# A nanobody against a Flavobacteriales phosphoribosylpyrophosphate synthetase

This site posed a problem of mixed chemistry: a binder had to cover hydrophobic side chains on the target's strands and a helix while also satisfying nearby loops rich in aspartate. The target was phosphoribosylpyrophosphate synthetase from Flavobacteriales, possibly a single domain of it, and the binder was a 115-residue nanobody. Nothing was tested at the bench, so all structures and binding effects are model predictions.

Target sequence: MNTEEPINEPINYDTVTEAMEDLRKKGYDAQFTYEEEAGCLICKSPIMQLSPEHFRIDHVYRFEGITDPGDSMILYAVSSTDNKTKGTVLNAYGVDSDPRVSKLMAQLKPRH

Starting nanobody: EVQLVESGGGLVQAGESLRLSCAASGSTSNIFLMGWYRQPPGKQREGVAAIFSYGGAKYAESVKGRFAISKANAKNTVYLQMNSLRPEDTAVYYCKVLTYGGDYWGQGTQVTVSS

Modelled complex:
């Protein structure tokens, strides 16, 4: 299945949860989380590692709030180069980010 | 699939303290963030404090220095210590848990601060 999307996203989401739900409907159903023992981002169903060699960033969504401590989030939509896997990565944005996740995501290339 | 149980609200006088608790149960292995929101009378819900799974905490400006959020990972429980309470802190306080799969909200607990 070829589901490559342009990085330009025409839909604005009000919340990170809304964005995650819509992305799941569009096939971004793998959830990559940081695994401390492995030192990498892993999806558990199926078990797979998010690797810079085999994944690209399709979209980046930023959620910024002035008054809400949980509003500053960044959500990445990623897909594998073989187009078989699509998923998401979530992090806090700014000074509250998990730098281990930010460092790993910086290694991925965007789709053009 | 996450259930949240809040406790610790009540009626206090200005300058007093309260401690809120929120215990999460169910599918808790993928929690990203636990936190507190509040809805003052006649106002929209606003964020108060949050604590990330990796340990960072964030606060609304109006509560910095007075409120402290903490967690007990073994119990999947988040606490909000509210010191030096003011009448404007009167609100229904809601626990929120953000997982990598979505968010969950508690039923709310009333905090009333009299002058």

Residues are numbered sequentially along each chain, without an antibody numbering scheme. The starting design served as the first lead.

## CDR2 and CDR3 against the loops and helix

The first mutant combined Y to H at position 54 with G to A at position 101. In CDR2, Y54 had hydrogen-bonded to the backbone of target D96 and packed on S97 and D98, while G101 in CDR3 only grazed target R24 and Q31. Evaluation suggested poorer predicted binding than the current lead. No reliable pose emerged. A shorter ring or a less flexible CDR3 could have been responsible.

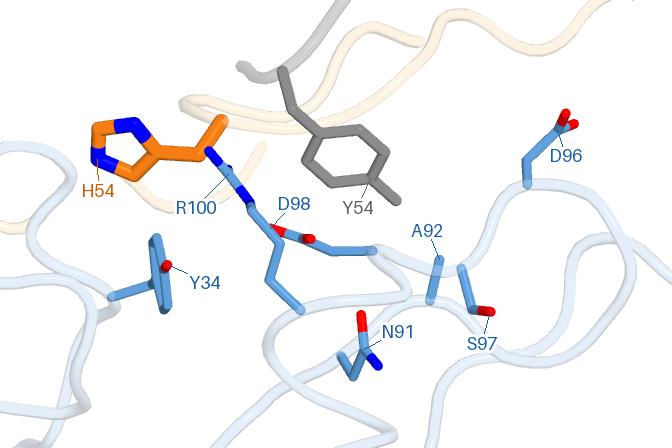
Y to H at position 54 near target D96, S97 and D98, with the old side chain gray, the new one orange and target residues blue. In every panel, a dashed line is a polar contact in that particular model; the text goes by what most predictions agree on, which may be fewer bonds.

Next came L to Y at position 98, where the CDR3 leucine had rested on the target's helical V16. With this mutation, the modelled complex weakened sharply. The binder could not be placed with confidence, perhaps because a large ring with a hydroxyl fitted this hydrophobic spot poorly.

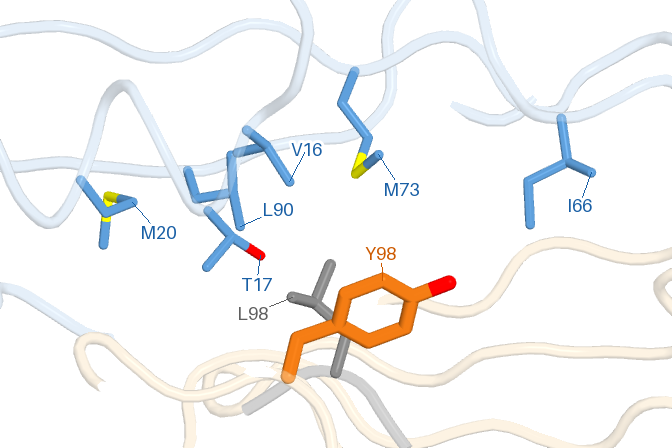
L to Y at position 98, with target V16, M20, M73 and L90.

Y to R at position 54 was paired with L to W at position 98, replacing the residues that met target D96–D98 and V16. With both in place, predicted binding fell steeply. No dependable pose showed whether arginine reached the acidic loop, and the bulky tryptophan may have been enough to disrupt the fit.

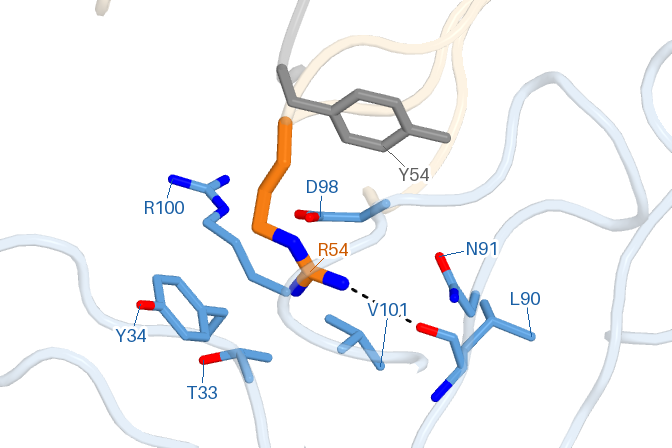
Y to R at position 54, with target Y34, N91, D98 and R100.

Another mutant carried K to F at position 58 and D to H at position 103. K58 in CDR2 had packed on target P69 and formed a salt bridge with D96, and D103 in CDR3 had hydrogen-bonded to target T17. This binder was predicted to bind far more weakly than the current lead. Its placement was uncertain. Phenylalanine cannot form a salt bridge, a plausible cost, though either mutation could have contributed.

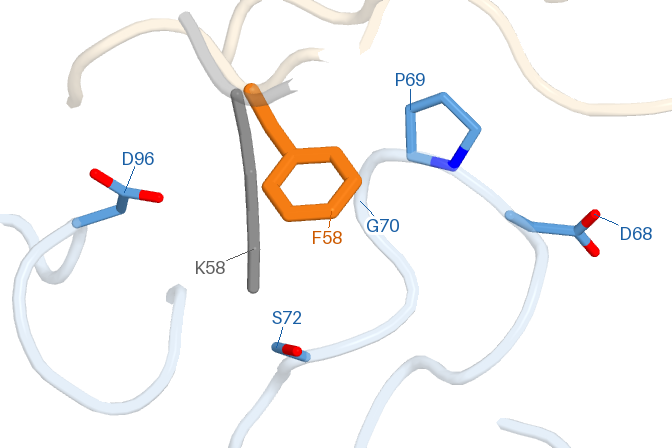
K to F at position 58, with target D68, P69 and D96.

## Aromatic residues over the target's strands

Y to I at position 100 replaced a CDR3 ring that had lain on target T33 and L90. The mutation badly hurt computed binding. No convincing pose remained, which suggested that hydrophobicity alone could not substitute for a flat ring here.

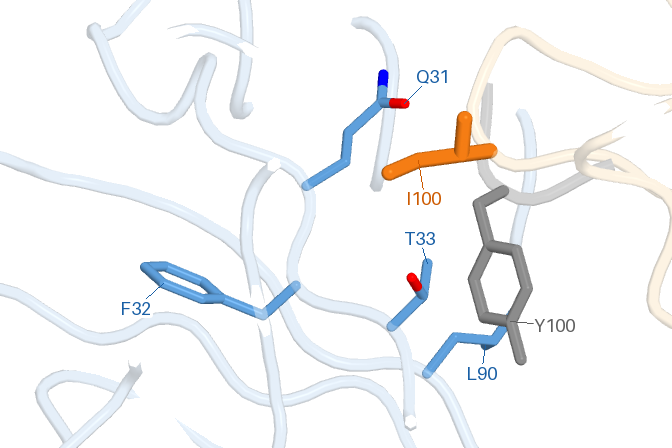
Y to I at position 100, overlaid on the earlier pose, with target Q31, T33 and L90.

F to R at position 52 came with Y to S at position 100. F52 in CDR2 had packed on target A92 and D96, and Y100 on target T33 and L90. The prediction for the pair was a large loss. The model found no trustworthy arrangement, possibly because both aromatic faces were gone.

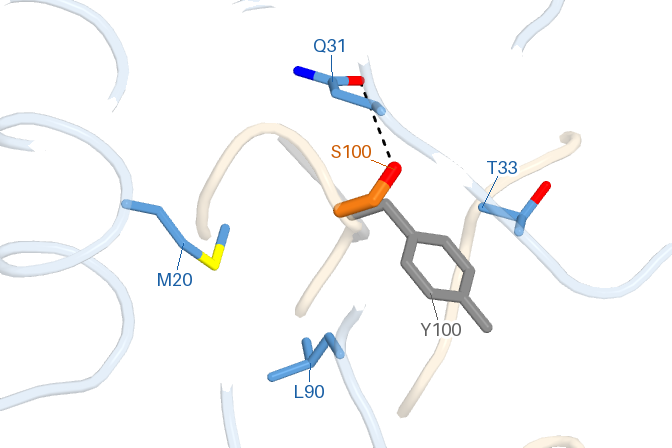
Y to S at position 100, with target Q31, T33 and L90.

The next mutant joined F to N at position 52 with L to F at position 98, altering contacts with target A92, D96 and V16. Modelling suggested much poorer binding. No pose was well supported. Asparagine offers little packing surface, and another ring at 98 may have crowded the site, but the effects were not separated.

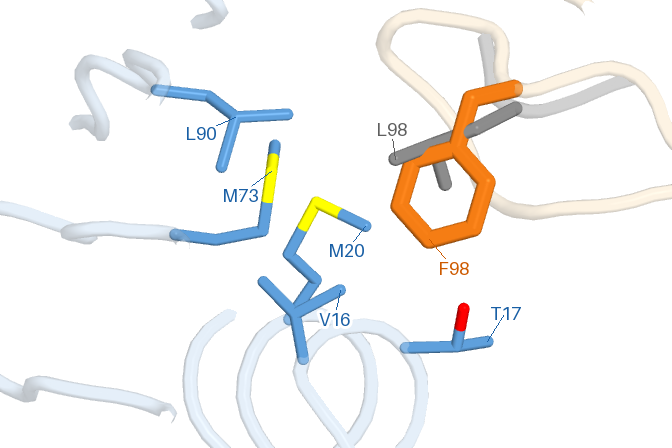
L to F at position 98, overlaid on the earlier pose, with target V16, M20, M73 and L90.

Y to I at position 59 was combined with Y to S at position 100. Y59 in CDR2 had only brushed target P69, whereas Y100 covered target T33 and L90. Owing to these mutations, the predicted complex weakened greatly. The pose was again unresolved, and losing the ring at 100 seemed the likelier cause.

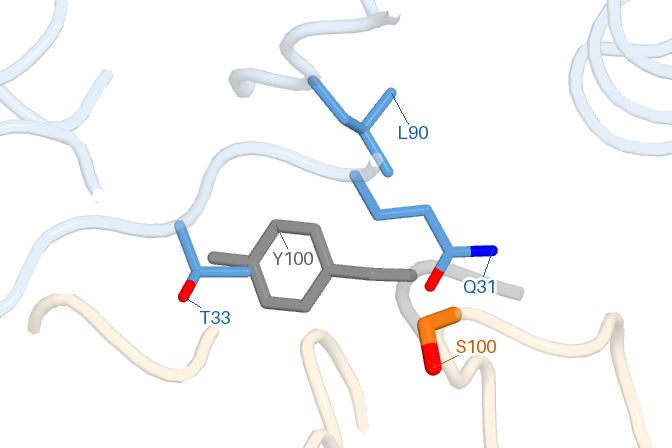
Y to S at position 100, overlaid on the earlier pose, with target Q31, T33 and L90.

## The acidic loops and the CDR3 edge

K to R at position 58 was tried with Y to H at position 100. The lysine had met target P69 and D96, and the tyrosine target T33 and L90. With these in place, predicted binding rose, and the mutant became the current lead.

R58 kept the packing and salt bridge and added hydrogen bonds to the backbone of target P69 and S72, as its broad guanidinium group allows. H100 packed on target Q31 and T33. The binder's L98 now reached target L90, and its Y54 bonded to the backbone of target D98. Preserving both a positive charge and a flat ring may have mattered, but neither mutation could be credited alone.

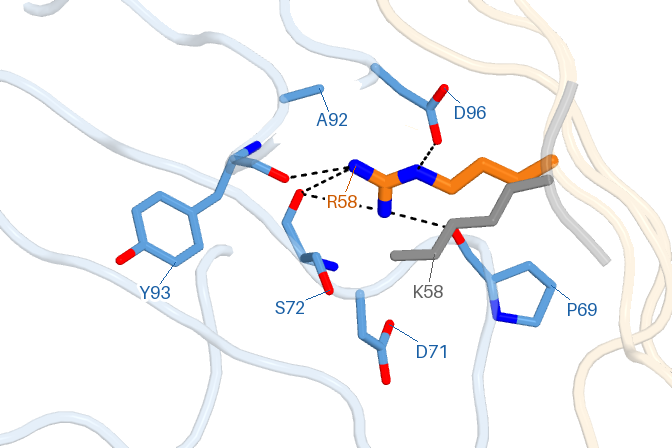
K to R at position 58, with target P69, S72, Y93 and D96.

G to S at position 102 changed a CDR3 residue that lay just within reach of target T17 and M20. This binder was expected to bind more strongly than the current lead, and replaced it. Serine made equally slight contact, and the Y54 bond to target D98 disappeared, so the contacts did not explain the gain.

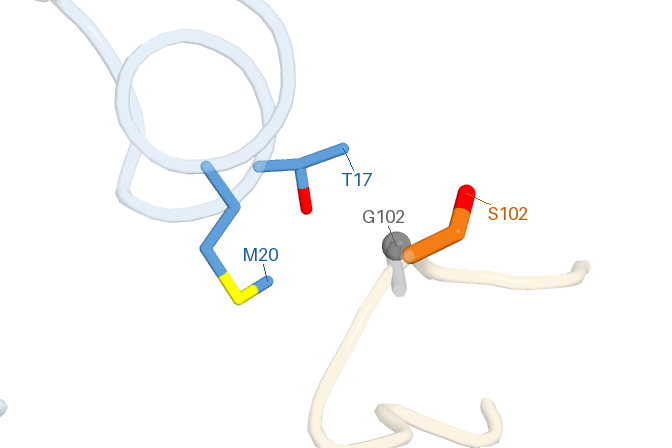
G to S at position 102, with target T17 and M20.

## CDR1 and the neighboring loops

F to H at position 32 was paired with H to L at position 100. The binder's F32, in CDR1, had packed on target M73, L90, N91 and A92, and H100 on target T33. The pair severely hurt predicted binding. No secure pose was found. A polar ring probably suited the hydrophobic patch less well, and leucine, like isoleucine earlier, offered no flat face at 100.

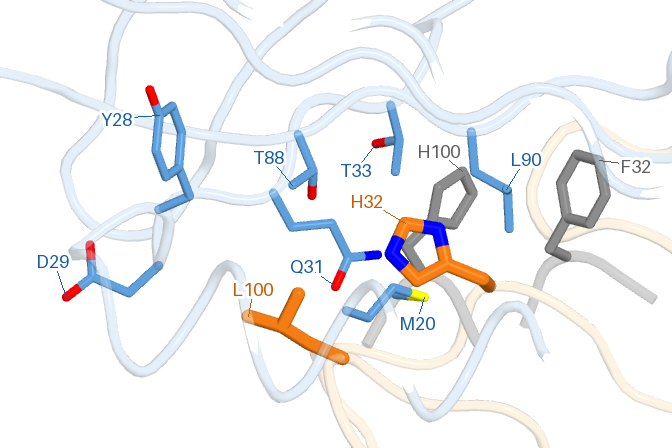
F to H at position 32 and H to L at position 100, with target M20, Q31, T33 and L90.

L to M at position 33 came with A to T at position 57. L33 in CDR1 had skimmed target G70 and M73, and A57 in CDR2 had skimmed target D96. The computed result was a gain, making this mutant the current lead.

Both new residues stayed peripheral, M33 near target G70 and T57 near target D96. In the framework, Y37 switched its hydrogen bond from target D68 to D71, and the G47 backbone bonded to target D68. R58 picked up a bond to the backbone of target S72, while F52 lost its packing on target D96. A small resettling of the interface may have explained the gain.

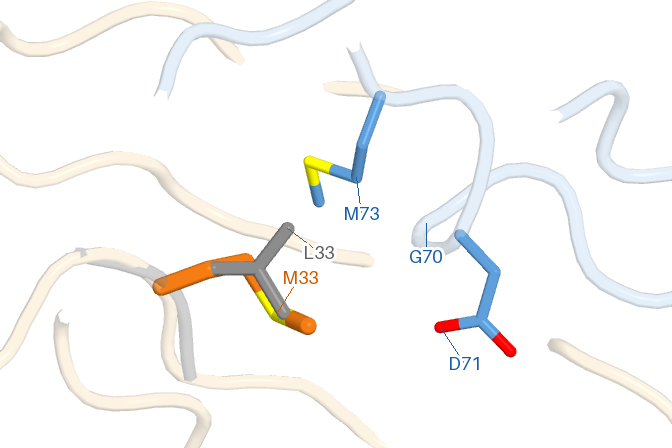
L to M at position 33, with target G70, D71 and M73.

## CDR2 and the hydrophobic center

Y to N at position 54 was combined with R to D at position 58. Y54 had lain along target D96–D98, and R58 had formed a salt bridge with target D96 and bonded to the backbone of P69, S72 and Y93. The prediction pointed to much poorer binding than the current lead.

The binder adopted a different pose, with D58 packing on target T15 and hydrogen-bonding to T17 and the V16 backbone, and N54 only grazing target M73 and L90–A92. Repulsion from the acidic loops may have displaced it, and the new bonds evidently did not compensate.

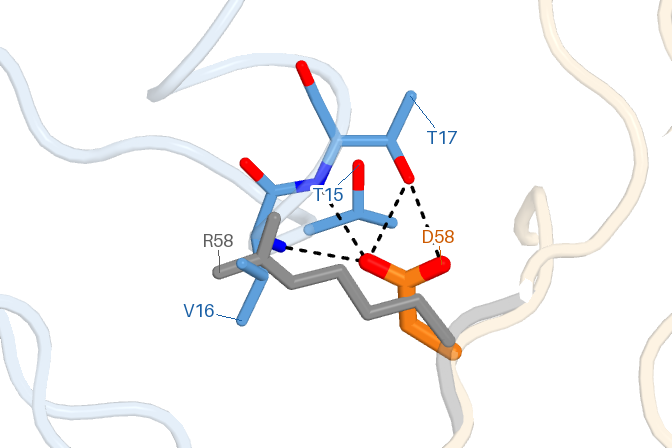
R to D at position 58, with the old binder overlaid on the new pose, beside target T15, V16 and T17.

F to M at position 32 accompanied T to K at position 57. The phenylalanine had covered target M73 and L90–A92, and the threonine had scarcely met target D96. With these mutations, the modelled complex became far weaker. It had no reliable pose. Flexible methionine may have replaced the ring poorly, although lysine could also have been at fault.

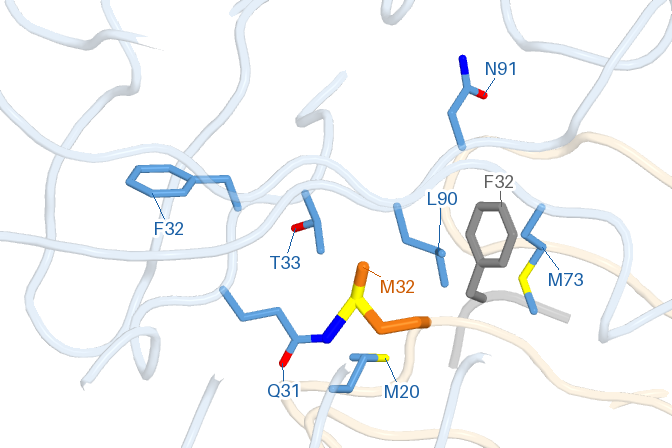
F to M at position 32, with target M73, L90 and N91.

L to A at position 98 trimmed a side chain that by now packed on target V16, M73 and L90. With alanine in place, predicted binding dropped steeply. The pose was undetermined. Since tyrosine alone had also fared badly, this spot appeared to need a hydrophobic side chain of intermediate size.

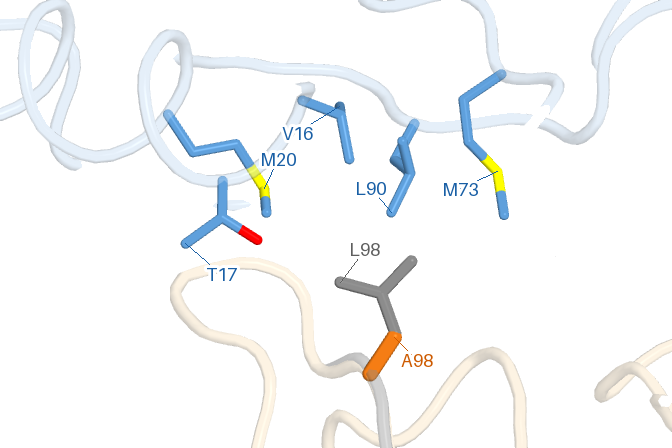
L to A at position 98, overlaid on the earlier pose, with target V16, M73 and L90.

Y to N at position 54 was also tried with R to L at position 58, replacing the ring along target D96–D98 and the arginine linking target P69, S72, Y93 and D96. This binder was predicted to bind far more weakly than the current lead. It could not be positioned reliably. Leucine offers neither charge nor side-chain hydrogen bonds, but the shared N54 left the blame unassigned.

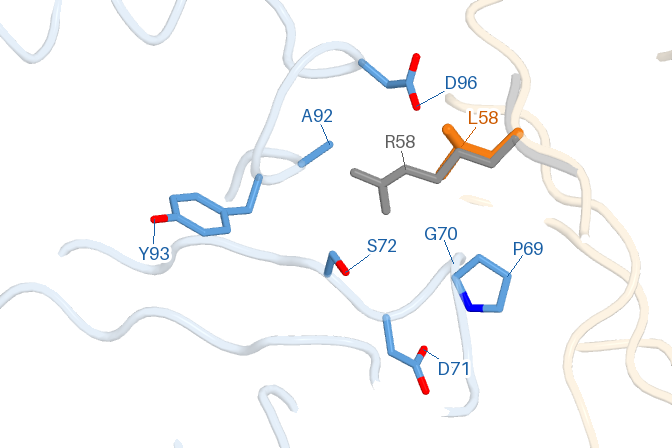
R to L at position 58, overlaid on the earlier pose, with target P69, S72, Y93 and D96.

## The interface as a whole

The best design carried M33, T57, R58, H100 and S102. It had a confidently modelled interface and was predicted to bind far better than the start.

Final nanobody: EVQLVESGGGLVQAGESLRLSCAASGSTSNIFMMGWYRQPPGKQREGVAAIFSYGGTRYAESVKGRFAISKANAKNTVYLQMNSLRPEDTAVYYCKVLTHGSDYWGQGTQVTVSS

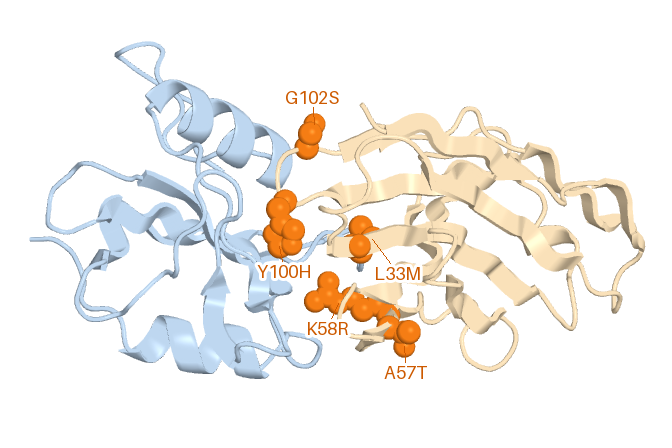
The final complex, with the target pale blue, the binder pale orange and side chains that differ from the start as orange spheres.

The predictions favored a hydrophobic center, with the binder's F32, F52 and L98 covering target V16, M73, L90 and A92. They also favored a flat ring at binder position 100 over target T33, tyrosine at 54 along target D96–D98, and a positive hydrogen-bond donor at 58 between the acidic loops.

Polar contacts completed the modelled interface. The binder's K96 and Y37 met target D71, its D103 met target T17 and its N30 met target Q31, while the backbones of its G47 and G101 bonded to target D68 and R24.

The predictions argued against enlarging or shrinking the binder's L98 and against removing the ring at 100. On evidence from paired mutations only, they also disfavored a neutral or acidic residue at 58 and replacing the aromatics at 32, 52 and 54. The mutations they favored were modest ones that kept the chemistry of a key contact or sat at the rim.